Student: The target is cell division protein ZapA, from Alphaproteobacteria.

Target sequence: MAHVDIKVNGKAYTVTCEDGQEQRLTELAIYLDRHVAGLAETLGEIGEVRLLLLASLTLCDELFETRAELFSKSEAEKSDAQDEASALHLTEEQIELAVSRISTLTDRLRAAG

Starting minibinder: MSIFEIIRILPYPITIVAELLVSEMERQNDPESRREALAVLEFLRSATEEALREVREARRRRS

Here is the predicted structure of the unmutated complex.
Amino acid sequence: MAHVDIKVNGKAYTVTCEDGQEQRLTELAIYLDRHVAGLAETLGEIGEVRLLLLASLTLCDELFETRAELFSKSEAEKSDAQDEASALHLTEEQIELAVSRISTLTDRLRAAG
Amino acid sequence: MSIFEIIRILPYPITIVAELLVSEMERQNDPESRREALAVLEFLRSATEEALREVREARRRRS
Repeated sequence: MAHVDIKVNGKAYTVTCEDGQEQRLTELAIYLDRHVAGLAETLGEIGEVRLLLLASLTLCDELFETRAELFSKSEAEKSDAQDEASALHLTEEQIELAVSRISTLTDRLRAAG
Repeated sequence: MSIFEIIRILPYPITIVAELLVSEMERQNDPESRREALAVLEFLRSATEEALREVREARRRRS
């Protein structure tokens, strides 16, 4: 496991990632920071929790839109069926990991309170 | 935009938000904020689980 220092809305965080994923995580943090900064400029100081709530709603909306585009493009484009099957398999694995991690984090926070 | 480019932005940002939210709650140690954070985490999990179900269905249709 590796640790990456990122900065979102002016605050520093240390996030755990798999070895070799440090640069990818840094790029994703920049992407997230742009969403958060836009919300902060629009909404002013609303507190970190509410800001992260709104950022997460924005990302969830983007997740659903991206998934819809993935299946729509797959139907409209002449794609190799093997490439499409491989993409769906990789997507499933990554979503499974996300569900597991979010569940672990939720249980951790719930137990602490 | 190709399928492979789209894969790069699927659920990783949501996981990062979950990580940041828990880190912030552990730092603040505020019960009201903790309850709000739990609601956010449950929403994130639910949205991600729904995406998982739909990807699994899409894979079944292609098999």

Tutor: The structures are computed, not measured, as is every verdict on whether an edit strengthens, weakens or maintains binding.

Student: What do E19P and F43G do?

Tutor: They bring a large predicted loss, and the model cannot place the binder reliably. In binder helix 1, Glu19 formed a salt bridge with target Arg101; in helix 2, Phe43 rested against target Leu57 and Cys60. Proline and glycine remove those side chains and tend to destabilize helices, so either could be responsible.

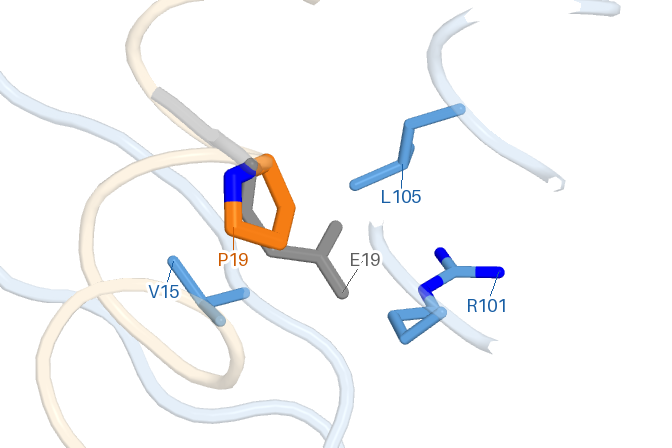
E19P laid onto the earlier design's pose near target Val15, Arg101 and Leu105, with the old side chain gray, the new one orange and target residues blue. Throughout, dashed lines are the polar contacts of just the one model drawn; the text goes by what most predictions agree on, which may be fewer bonds.

Student: What about R59I, in helix 2?

Tutor: Predicted binding is unchanged. Isoleucine keeps the arginine's contacts with target Leu88, His89 and Glu92, but loses the hydrogen bond to His89 and the salt bridge to Glu92. Those polar bonds seem dispensable.

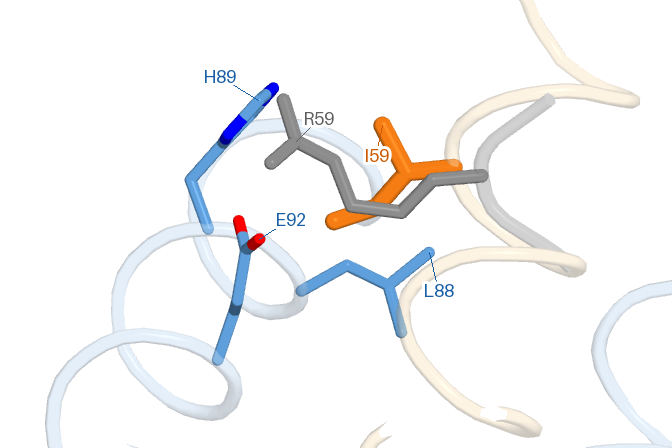
R59I beside target Leu88, His89 and Glu92.

Student: And V22L with R56K?

Tutor: The model sees little difference. In helix 1, Leu22 meets target Arg108 and Leu109 where valine met Leu105. In helix 2, Lys56 stays positive and keeps the salt bridge to target Glu96, though not to Glu92. The starting design remains the running best.

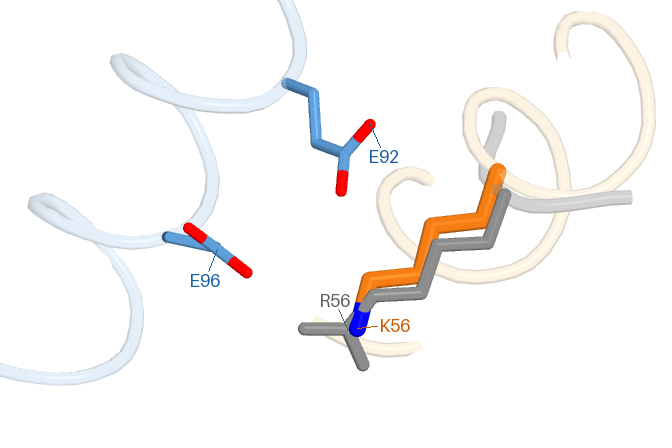
R56K with target Glu92 and Glu96.

Student: How does P13L fare?

Tutor: It is expected to help, and becomes the running best. Proline in helix 1 touched target Leu28, Tyr31 and Leu59; leucine retains Leu28 and Tyr31. The benefit may come from restoring a backbone hydrogen-bond donor to the helix while keeping the position hydrophobic.

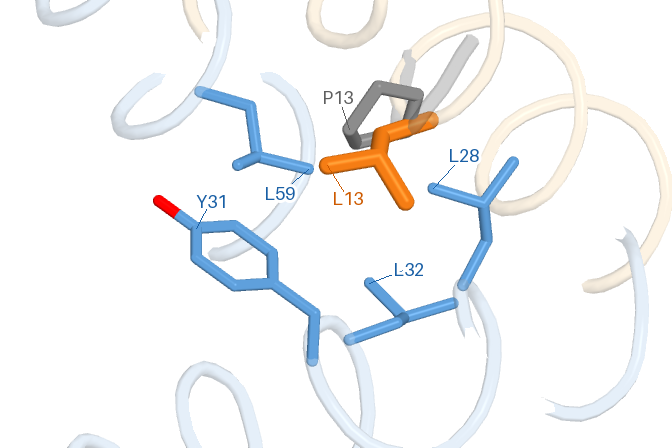
P13L among target Leu28, Tyr31, Leu32 and Leu59.

Student: What happens with L10Y and A51L?

Tutor: Predicted binding holds steady. In helix 1, Tyr10 keeps leucine's contact with target Leu63 but drops Glu62. In helix 2, Leu51 settles against target Ile95, which alanine only grazed. The extra bulk brings no net benefit.

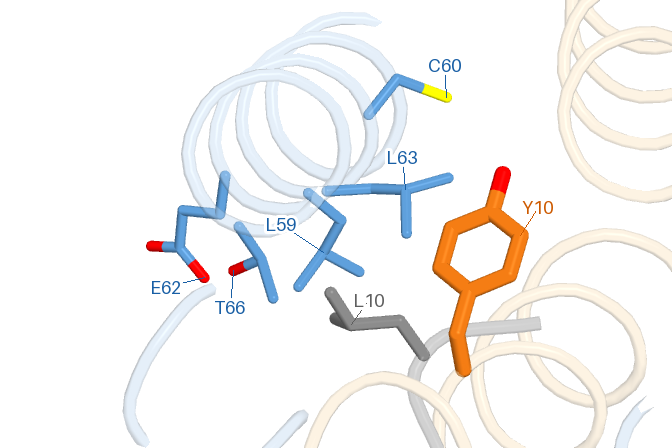
L10Y near target Leu59, Cys60, Glu62, Leu63 and Thr66.

Student: And I3V with S23Q, both in helix 1?

Tutor: This variant is more likely to bind, by the model, and both edits carry forward. The smaller Val3 keeps target Glu69 and Leu70 but releases Thr66. Ser23 had no lasting contact, whereas the longer Gln23 hydrogen-bonds to the backbone of Thr14 in a target strand. That bond is a plausible cause, though neither edit is tested alone.

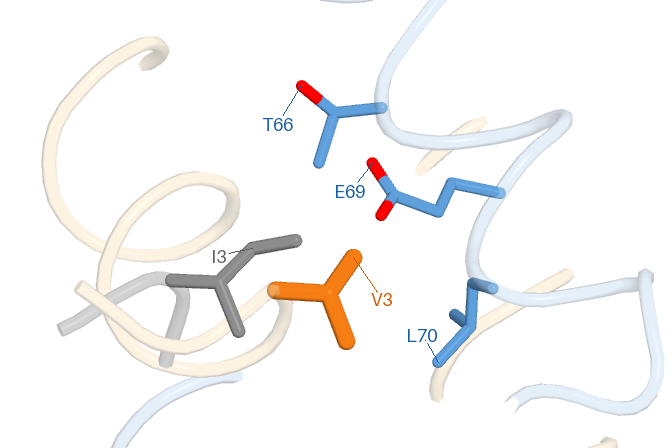
I3V beside target Thr66, Glu69 and Leu70.

Student: What does L52G do?

Tutor: It is expected neither to help nor to hurt. The leucine in helix 2 lay against target Glu92, Ile95 and Glu96, while glycine only brushes Ile95. A greasy side chain between acidic residues may have contributed little. The running best keeps Leu52.

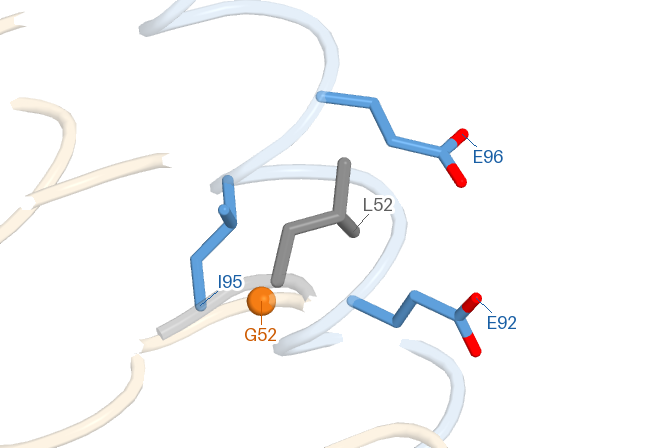
L52G with target Glu92, Ile95 and Glu96.

Student: And L41Y, in the same helix?

Tutor: It is expected to hurt badly. Leucine touched target Thr106, and tyrosine adds Leu105 and Leu109, so more contact need not be better. Its polar hydroxyl may sit poorly among those leucines. Binder Glu19 also loses target Leu105.

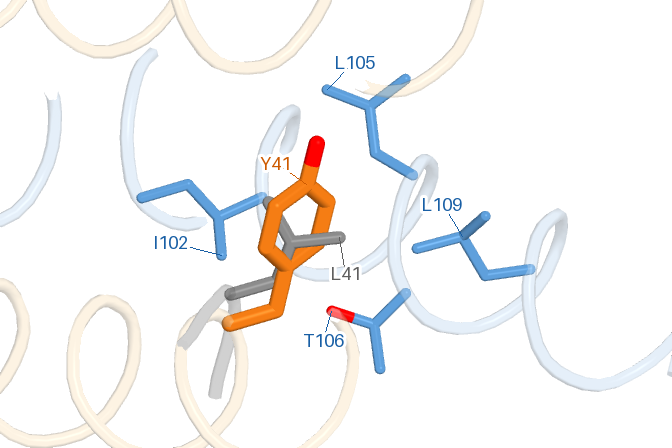
L41Y near target Ile102, Leu105, Thr106 and Leu109.

Student: What about I16S with V22W?

Tutor: The variant is much less likely to bind, by the model. Ile16 nestled against target Leu25 and Leu32, whereas small, polar serine hardly reaches Leu25. Trp22 meets the same target residues as valine in the running best: Leu105, Arg108 and Leu109. Lost hydrophobic contact or tryptophan's bulk could each explain the result.

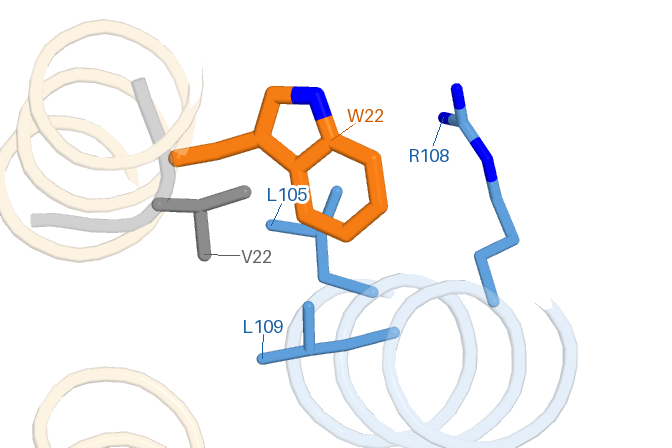
V22W beside target Leu105, Arg108 and Leu109.

Student: How does L41F compare with the running best?

Tutor: Predicted binding is about level, so Leu41 stays. Like tyrosine, phenylalanine extends beyond target Thr106 to Leu105 and Leu109. The two differ only by the hydroxyl, which suggests that it, rather than the ring, caused tyrosine's predicted loss.

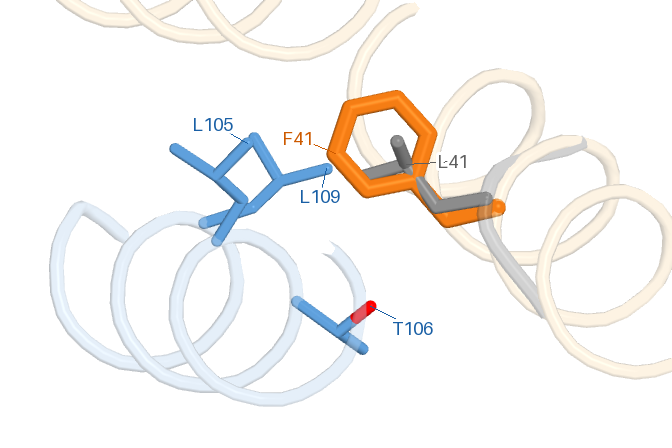
L41F with target Leu105, Thr106 and Leu109.

Student: And L20A with A51M?

Tutor: That is a predicted gain, and the new running best. In helix 1, Ala20 gives up target Val8 but keeps Tyr13 and Leu52. In helix 2, Met51 extends alanine's contact with target Leu63 to Thr66 and Arg67. Flexible methionine may fit where leucine, paired with L10Y, brought no benefit, but the shrinking of binder position 20 could matter too.

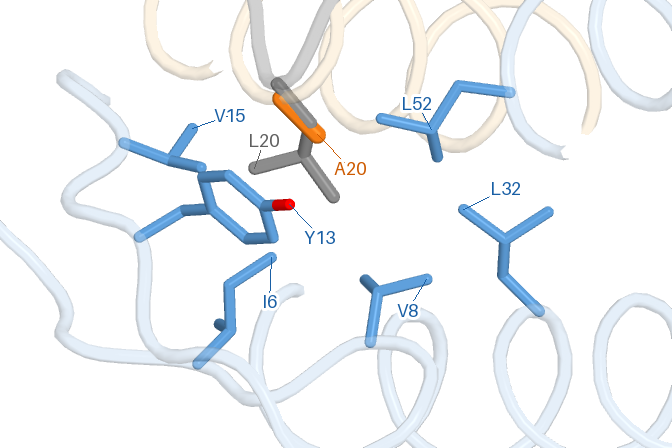
L20A among target Ile6, Val8, Tyr13, Val15, Leu32 and Leu52.

Student: What do A18P and A20Q do?

Tutor: They are expected to hurt greatly, leaving no dependable model of the complex. Ala18 only skimmed target Ile102 and Leu105, but proline there probably disrupts helix 1. Glutamine puts a polar group where Ala20 faced target Tyr13 and Leu52. Their effects cannot be separated.

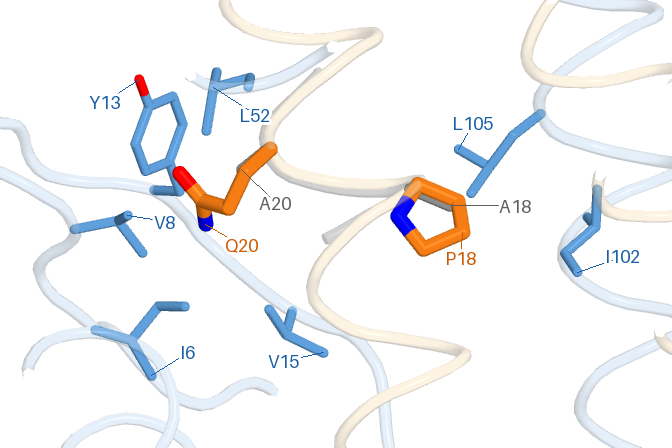
A20Q and A18P laid onto the earlier design's pose near target Ile6, Val8, Tyr13, Val15, Leu52, Ile102 and Leu105.

Student: What about L52G with E54A?

Tutor: The pair is expected to help, and joins the running best. Gly52 again sheds target Glu92 and Glu96 and only grazes Ile95. Ala54 keeps target Arg67 but loses glutamate's contacts with Leu70 and Phe71. L52G alone was neutral in an earlier design, which hints at E54A, perhaps through moving a charge away from hydrophobic residues. That edit is never isolated, though.

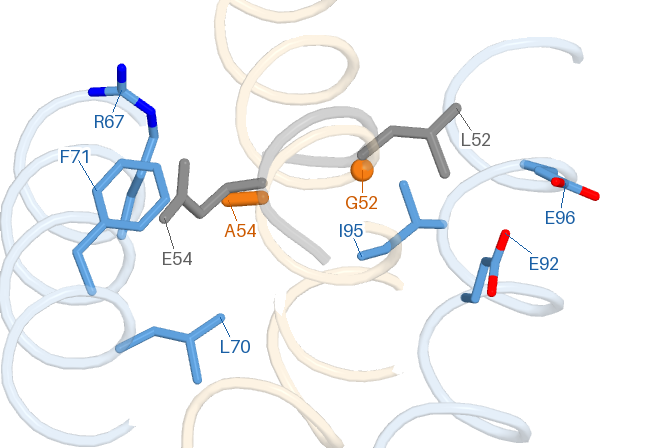
E54A and L52G with target Arg67, Leu70, Phe71, Glu92, Ile95 and Glu96.

Student: And S33D, in helix 2?

Tutor: There is no predicted change. Serine scarcely reached target Val49; aspartate rests against it and forms a salt bridge with target Arg50. The cost of stripping water from the charges may offset their attraction.

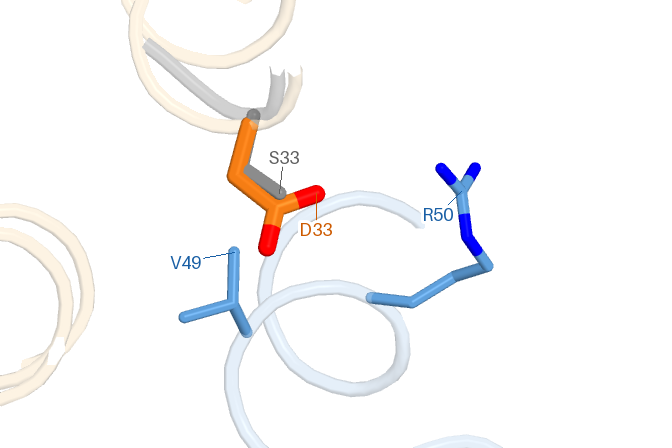
S33D beside target Val49 and Arg50.

Student: How do T48L and R59I fare?

Tutor: The variant is about as likely to bind, by the model. In helix 2, Leu48 adds target Leu63 and Ala98 to threonine's contact with Val99. Ile59 stays against target Leu88 and His89 but again forfeits arginine's polar bonds. Neither edit is kept.

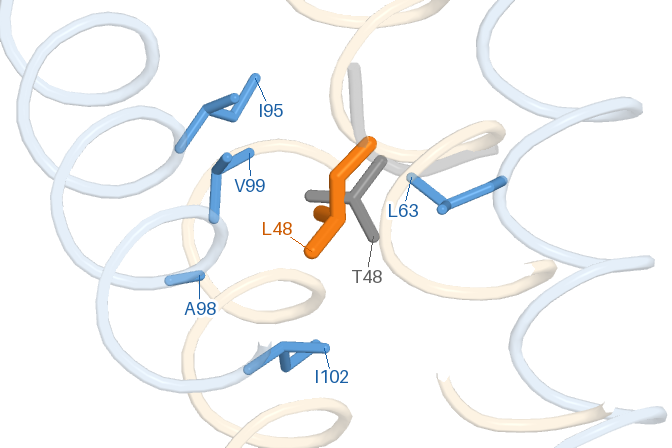
T48L among target Leu63, Ile95, Ala98, Val99 and Ile102.

Student: And E50D?

Tutor: Predicted binding stays much the same. Glutamate in helix 2 only brushed target Phe64 and Arg67, and the shorter aspartate brushes just Arg67. Keeping the charge at such a peripheral position probably alters little.

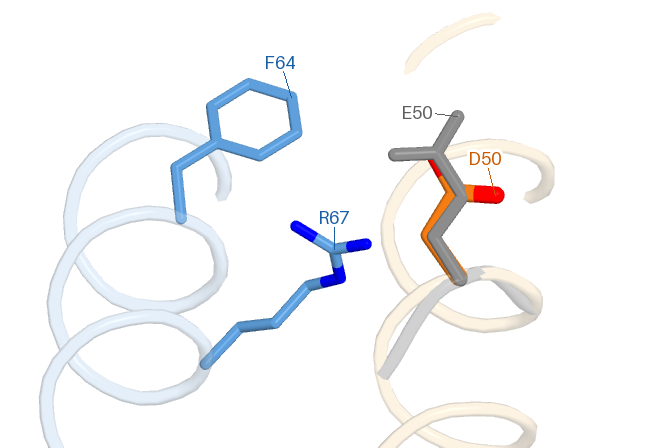
E50D near target Phe64 and Arg67.

Student: Which design is best overall?

Tutor: The one carrying I3V, P13L, L20A, S23Q, A51M, L52G and E54A. It is far more likely to bind than the start, by the model, and its interface is predicted with confidence.

Final sequence: MSVFEIIRILPYLITIVAEALVQEMERQNDPESRREALAVLEFLRSATEEMGRAVREARRRRS

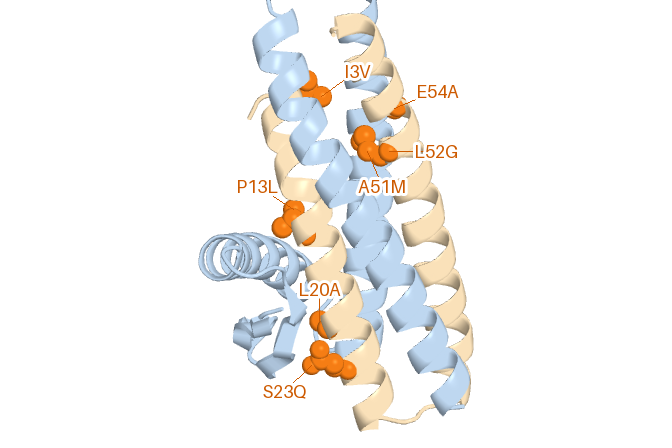
The whole final complex, with the target pale blue, the binder pale orange and side chains that differ from the start as orange spheres.

Student: So what does this target want from a binder?

Tutor: The predictions favor two intact helices with largely hydrophobic faces. In helix 1, binder Leu13, Ile16 and Val17 cover the patch formed by target Leu25, Leu28, Tyr31, Leu32 and Leu59. In helix 2, binder Phe43, Leu44 and Met51 cover target Leu57, Cys60, Leu63 and Phe64. Binder position 41 suits leucine or phenylalanine.

Polar side chains complete the modelled interface: binder Gln23 bonds to the backbone of target Thr14, and binder Glu19 pairs with target Arg101. Small residues at binder positions 20, 52 and 54 feature in the predicted gains, though only through paired edits. Salt bridges from binder positions 33 and 59 appear optional.

The predictions argue against tyrosine at binder position 41 and proline within helix 1. Less certainly, since they come in pairs, they also disfavor serine at 16, glutamine at 20, tryptophan at 22 and glycine at 43.